The starting design is a nanobody modelled against a YbaB/EbfC DNA-binding family protein from Actinophytocola xinjiangensis, with its three CDR loops lying across a largely helical, acidic surface. All structures and binding effects here are computed, not measured, and may be mistaken.

Target: MDPGRTARDLEQWAAGLEQRAQRFTDLHQRMNALRITETSSDGAVRVTVDGNGSPTELTLTERSAGVEPGQLSAELMSCLHRAQAGLRAQVEQLTEETVGDDEAGAVIVDQYTQRFPDRGEPDDYEERRIGDDVDDD

Starting nanobody: QVKLQESGGGLVQPGESLTLSCAVSVRSIFRYYLGWYRQAPGKQREMVASIRLGGNTNYLDSVKGRFTVSRDNTKNTVKLQMNSLKPEDTAIYYCNAWRRRGLERYDYWGQGTQVTVSS

Predicted structure:
């Protein structure tokens, strides 16, 4: 066995591990910096979520003054859910841009999909009725 | 243009086994949720098995313990091992793959492969 070749192989292997670790560090930092803001169509409500999907801002604007409380509550929940769906989409995009076709990256995407599922009715195409049970969780 | 191609269907006797395979024409299936559905004549299509991005599986109750779904992310394939086949398993079996891009969901289906278990 050529000792020089073995040393070169180890250095290449270690550089590969370092490059992957750097891409995941970049991904983590960019995910933690994500902020998604959604505003209701009438402009009465604005919601911002962080990279974990937690609201960091809930604002009633001046346009809320003439809006019934029940409607404001519905708009707030709608903004929150849209912000969380936007977060899920951004995490998917970030993983693609940073780590690409990586199995650990796919697990991250799946975790966000489980945490922030579609909150509407199940799709009405035939296969969705059968697959209603647990597929998206 | 994502294309799915099933193979491995056929005619078997009760108690025998078949392996279905589905080739998915993408660069990588890492981002895809994969599954197998079946449709018997006069019946609605039903989910038989699914496998998530992280590898967790789900099964129709009537096939649990007999069927096993697996994915090979290096070969871009999903397989369904069907053991202890029964006449009620007779159907056209379809491969399904789906993912999100942004806020939209995209589903892709194969043409199906016939599995017939003689009565």
């Amino acid at each position: 066995m050529d000792p020089g070749r073995t040393a070169r192989d180890l250095e290449q292997w270690a550089a590969g591990l370092e490059q992957r670790a750097q891409r995941f560090t970049d991904l983590h930092q960019r995910m933690n910096a994500l902020r998604i803001t959604e505003t209701s169509s009438d402009g009465a409500v604005r919601v911002t979520v962080d990279g974990n999907g937690s609201p960091t801002e809930l604002t009633l604007t001046e346009r809320s003054a003439g809006v019934e409380p029940g409607q404001l509550s519905a708009e707030l929940m709608s903004c929150l859910h849209r912000a969380q769906a936007g977060l899920r989409a951004q995490v998917e995009q970030l993983t693609e841009e940073t780590v690409g076709d990586d199995e650990a990256g796919a697990v991250i995407v799946d975790q966000y999909t489980q945490r922030f599922p579609d909150r509407g009715e199940p799709d009405d195409y035939e296969e969705r009725r059968i697959g209603d049970d647990v597929d998206d969780d | 243009q994502v294309k799915l191609q099933e193979s491995g269907g056929g005619l078997v006797q009760p108690g025998e086994s078949l392996t279905l395979s589905c080739a998915v024409s993408v660069r990588s299936i890492f981002r895809y949720y994969l599954g197998w559905y079946r449709q018997a004549p006069g019946k609605q299509r039903e989910m038989v098995a699914s496998i998530r991005l992280g590898g967790n599986t789900n099964y129709l109750d009537s096939v649990k313990g007999r069927f096993t779904v697996s994915r090979d992310n290096t070969k871009n394939t999903v397989k369904l091992q069907m053991n202890s086949l029964k006449p009620e398993d007779t159907a056209i079996y379809y491969c399904n793959a789906w993912r999100r891009r942004g806020l939209e969901r995209y589903d892709y289906w194969g043409q199906g492969t016939q599995v017939t278990v003689s009565s």

Numbering runs sequentially along each chain, not by an antibody scheme. In CDR1, R31 reaches the target's E92–G100 stretch, and F30 lies against target D101 and E103. Y33 and CDR2's R52 and L53 gather around target D110. In CDR3, R99 and R101 pair with target glutamates, while R100 sits between target R88 and D118. Each variant is made from the template, the best design so far, and compared with it.

R101E scores below the template. This CDR3 arginine forms a salt bridge with target E96, whereas the glutamate finds no steady partner and the pose shifts. An acid is probably a poor match for this negative patch.

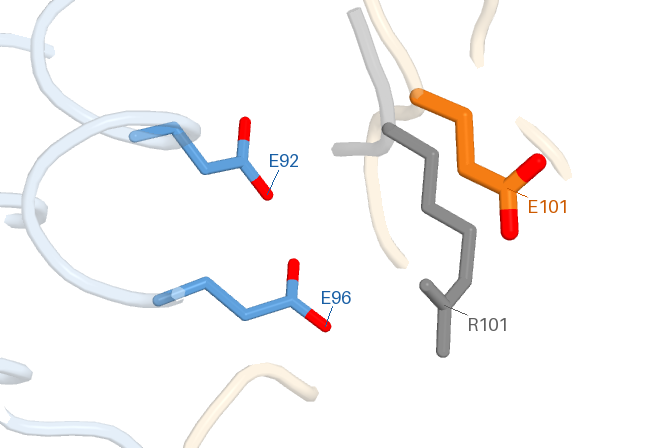
R101E near target E92 and E96, with the old side chain gray, the new one orange and target residues blue. In every panel, a dashed line is a polar contact in that particular model; the text follows the consensus of the predictions, so the two can differ.

N58Q, in CDR2, scores level with the template. Neither amide makes a lasting contact with the target, so the extra methylene seems to matter little, although the pose moves.

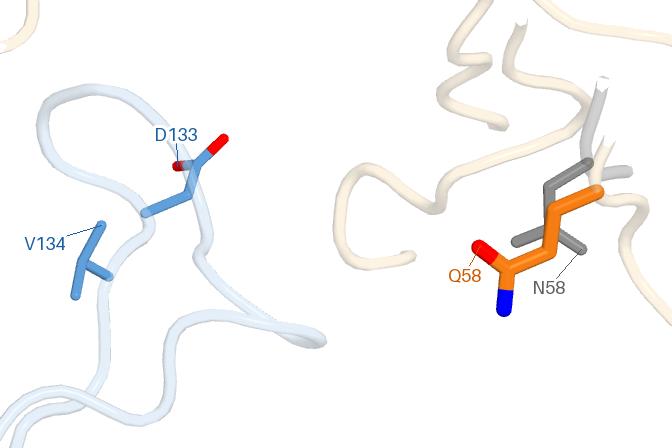
N58Q with target D133 and V134.

Y33S is disfavored by the calculation. The CDR1 tyrosine hydrogen-bonds to target D110; serine keeps a hydroxyl but is apparently too short to deliver it. In the shifted pose the backbone of binder G54 bonds to D110, without making up the loss.

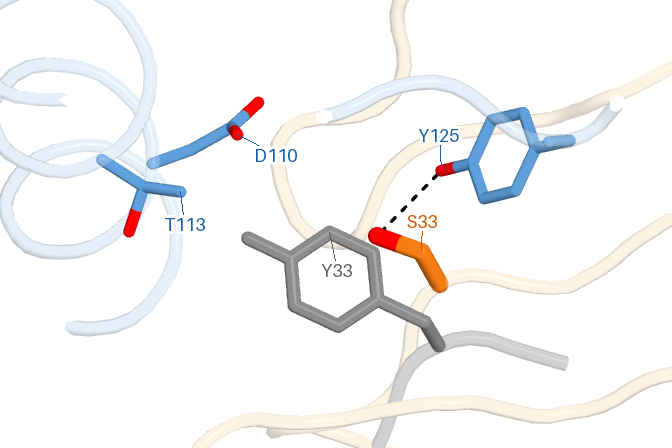
Y33S with target D110, T113 and Y125.

R31S scores far below the template. The arginine hydrogen-bonds to the target backbone at E92, T95 and G100 and to the T95 side chain, and lies against T95 and E96. With serine, no reliable pose emerges, suggesting that the long side chain anchors CDR1.

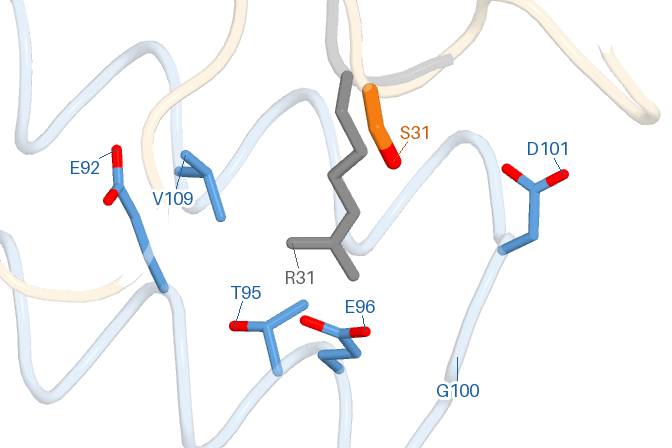
R31S with target E92, T95, E96, G100, D101 and V109.

The calculation strongly disfavors R101G. The arginine that pairs with target E96 is gone, and the nanobody cannot be placed with confidence. Since glycine fares worse than glutamate, charge is unlikely to be the whole story; added flexibility may also unsettle CDR3.

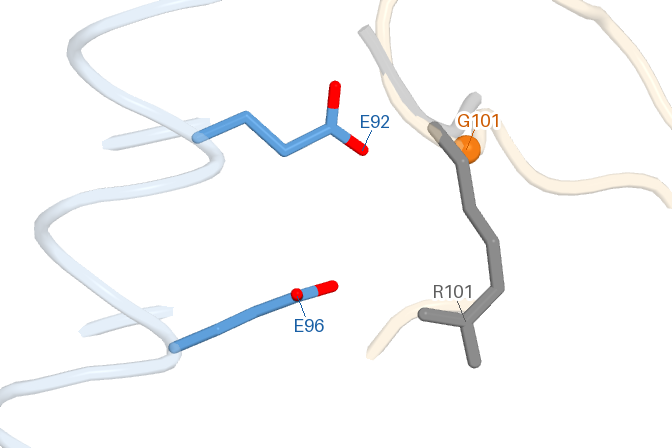
R101G with target E92 and E96.

G102P also scores far below the template. This CDR3 glycine only grazes target A89 and E92, yet proline leaves the binding pose uncertain. The ring may forbid a backbone conformation that the loop needs.

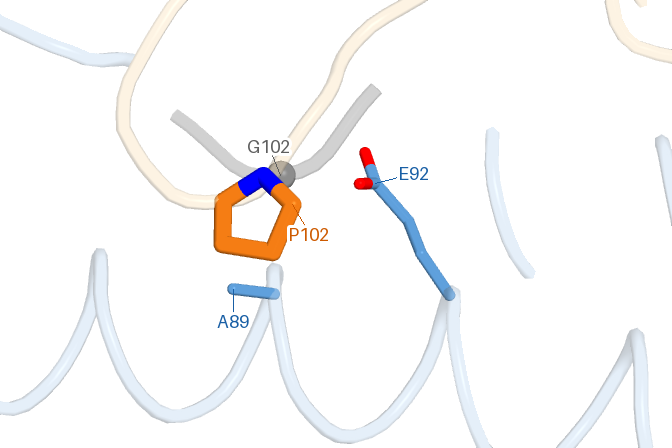
G102P with target A89 and E92.

G102Q, at the same position, is heavily disfavored. Glutamine brushes target A89 and E92 much as glycine does, so the contacts do not explain the drop. Together with the proline result, it suggests that the loop needs glycine's small size or backbone freedom.

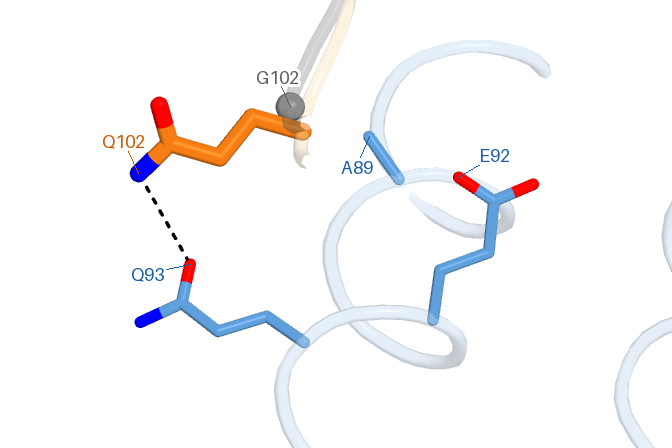
G102Q with target A89, E92 and Q93.

R100Y scores above the template. The CDR3 arginine has a salt bridge to target D118, but also lies close to the like charge of target R88. Tyrosine packs against R88, T113 and D118 and hydrogen-bonds to the D118 backbone. As the pose adjusts, binder F30 picks up target D102, and binder Y33 meets T113. Relieving the repulsion while filling the site with a ring plausibly outweighs the lost ion pair. This variant becomes the template.

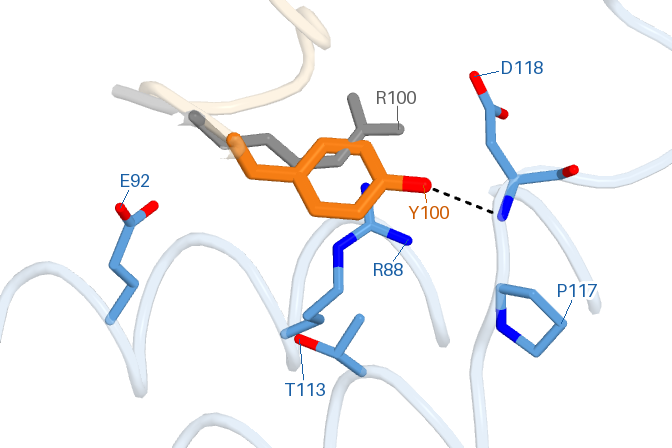
R100Y with target R88, E92, T113, P117 and D118.

With G54Y, the calculation shows no clear preference. The CDR2 glycine skims target V107 and D110, while tyrosine rests on V107 and hydrogen-bonds to target E103. However, the pose shifts, drawing binder F30 off target D101 and D102, so gains and losses may cancel. The mutation is not kept.

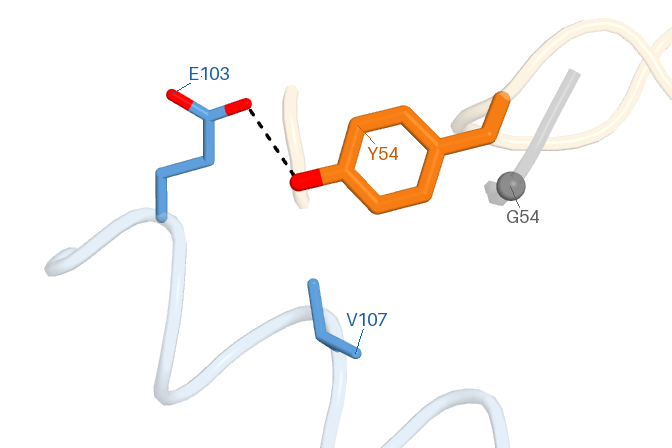
G54Y with target E103 and V107, the old binder laid onto the new pose.

L53Y scores below the template. Leucine sits on target A106, V109 and D110. Tyrosine keeps A106 but trades the others for V107 and E103, hydrogen-bonding to the latter. Binder F30 again leaves target D101 and D102, and binder R31 loses its hydrogen bond to target T95. The ring may be too bulky for the leucine's place on this helix.

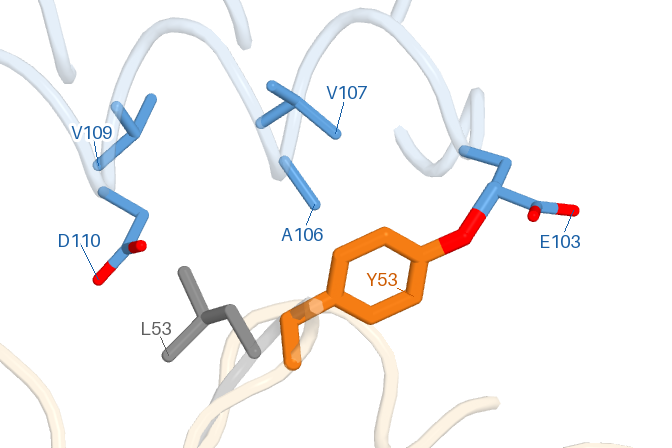
L53Y with target E103, A106, V107, V109 and D110.

L53P is favored by the calculation. Proline stays on target A106 and D110, giving up V109. In the adjusted pose binder R31 settles against A106, and the backbone of binder G102 hydrogen-bonds to target E92. R31 loses its T95 bond here too, so that loss alone cannot explain the tyrosine result. A compact residue that may also stiffen CDR2 seems to suit the site. The template now carries R100Y and L53P.

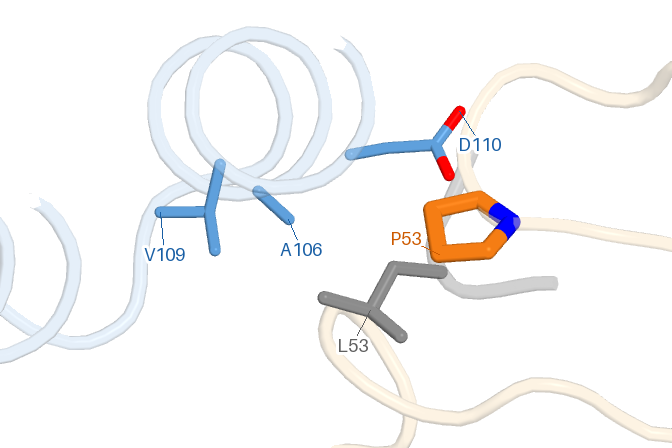
L53P with target A106, V109 and D110.

N58F leaves the score essentially unchanged. Like the asparagine, the phenyl ring has no persistent contact with the target, so its hydrophobic surface appears to go unused.

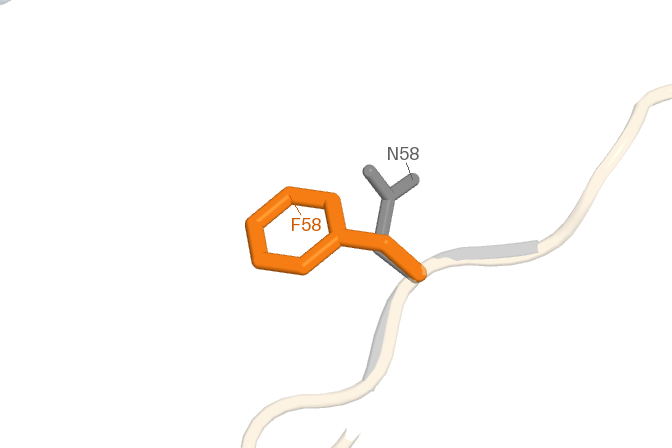
N58F, with the old binder laid onto the new pose and no target residue close enough to draw.

N58Y is likewise neither favored nor disfavored. Where asparagine has no partner, tyrosine reaches target Y125 in a shifted pose, but the contact brings no evident benefit. Position 58 looks peripheral, and the asparagine stays.

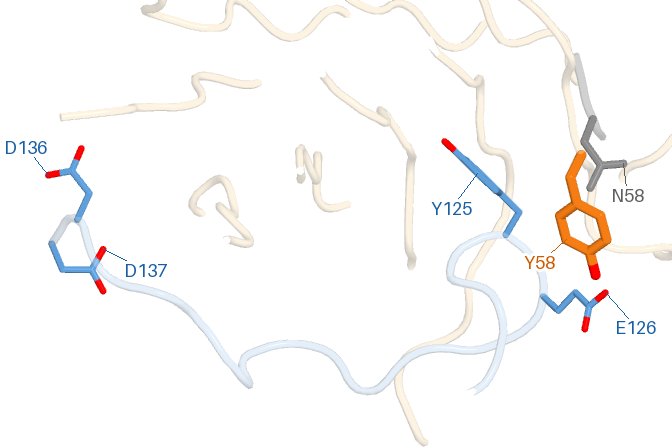
N58Y with target Y125, E126, D136 and D137.

R52P scores about the same as the template. The CDR2 arginine forms a salt bridge with target D110 and a hydrogen bond with target Q114, both of which proline only skims. The backbone of binder G54 gains a bond to D110, which may compensate. The template keeps its arginine.

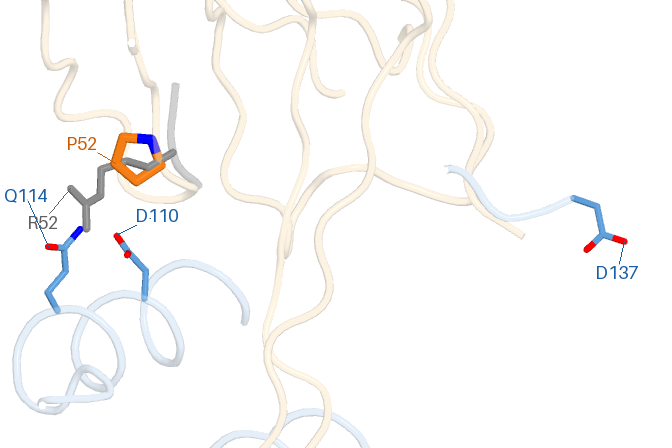
R52P with target D110, Q114 and D137.

For N96K, at the base of CDR3, the result is again a draw. Neither residue holds a target contact, so the added charge finds no acidic partner. The pose shifts, parting binder Y33 from target T113 and loosening binder Y100 at target D118, with no clear net cost. The mutation is not carried forward.

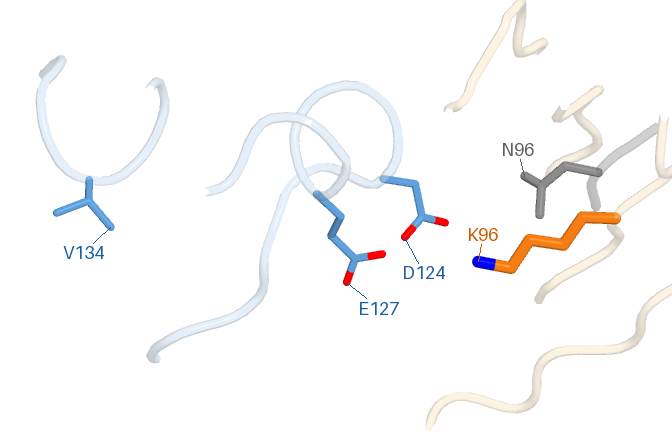
N96K with target D124, E127 and V134.

The best design overall combines R100Y and L53P. It scores far above the starting nanobody, and its predicted interface is confident.

Final nanobody: QVKLQESGGGLVQPGESLTLSCAVSVRSIFRYYLGWYRQAPGKQREMVASIRPGGNTNYLDSVKGRFTVSRDNTKNTVKLQMNSLKPEDTAIYYCNAWRYRGLERYDYWGQGTQVTVSS

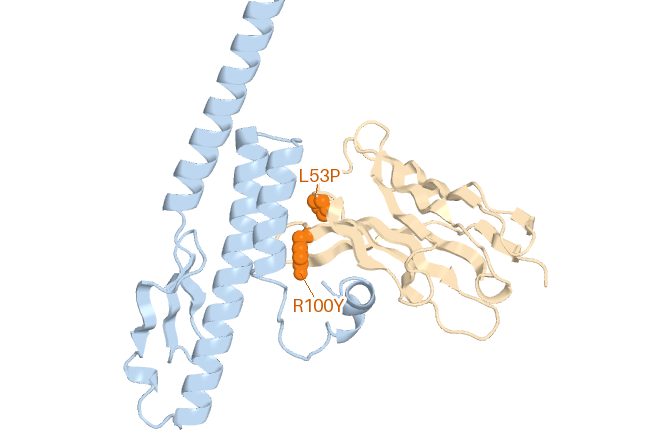
The final complex, with the target pale blue, the binder pale orange and the side chains that differ from the start as orange spheres.

Against this target, the predictions favor matching each side chain to its local patch. Binder position 100 does better with tyrosine than with a positive charge beside target R88, and position 53 with compact proline against target A106 and D110. Position 33 needs tyrosine's reach to D110. In the final model, binder R99 pairs with target E92 and E96, F30 covers the target's D101–E103 stretch, L103 rests on target A85, and framework N73 bonds to target E103, though none of these is tested by mutation.

The calculation also favors keeping binder R31, R101 and G102. Both arginines matter in the starting pose, although the final model retains only packing on target A106 for R31 and no steady contact for R101. Binder positions 52, 54, 58 and 96 tolerate the substitutions tried without gaining from them. The changes to avoid are shortening 31 or 33, an acid or glycine at 101, a bulky aromatic at 53, and replacing the glycine at 102.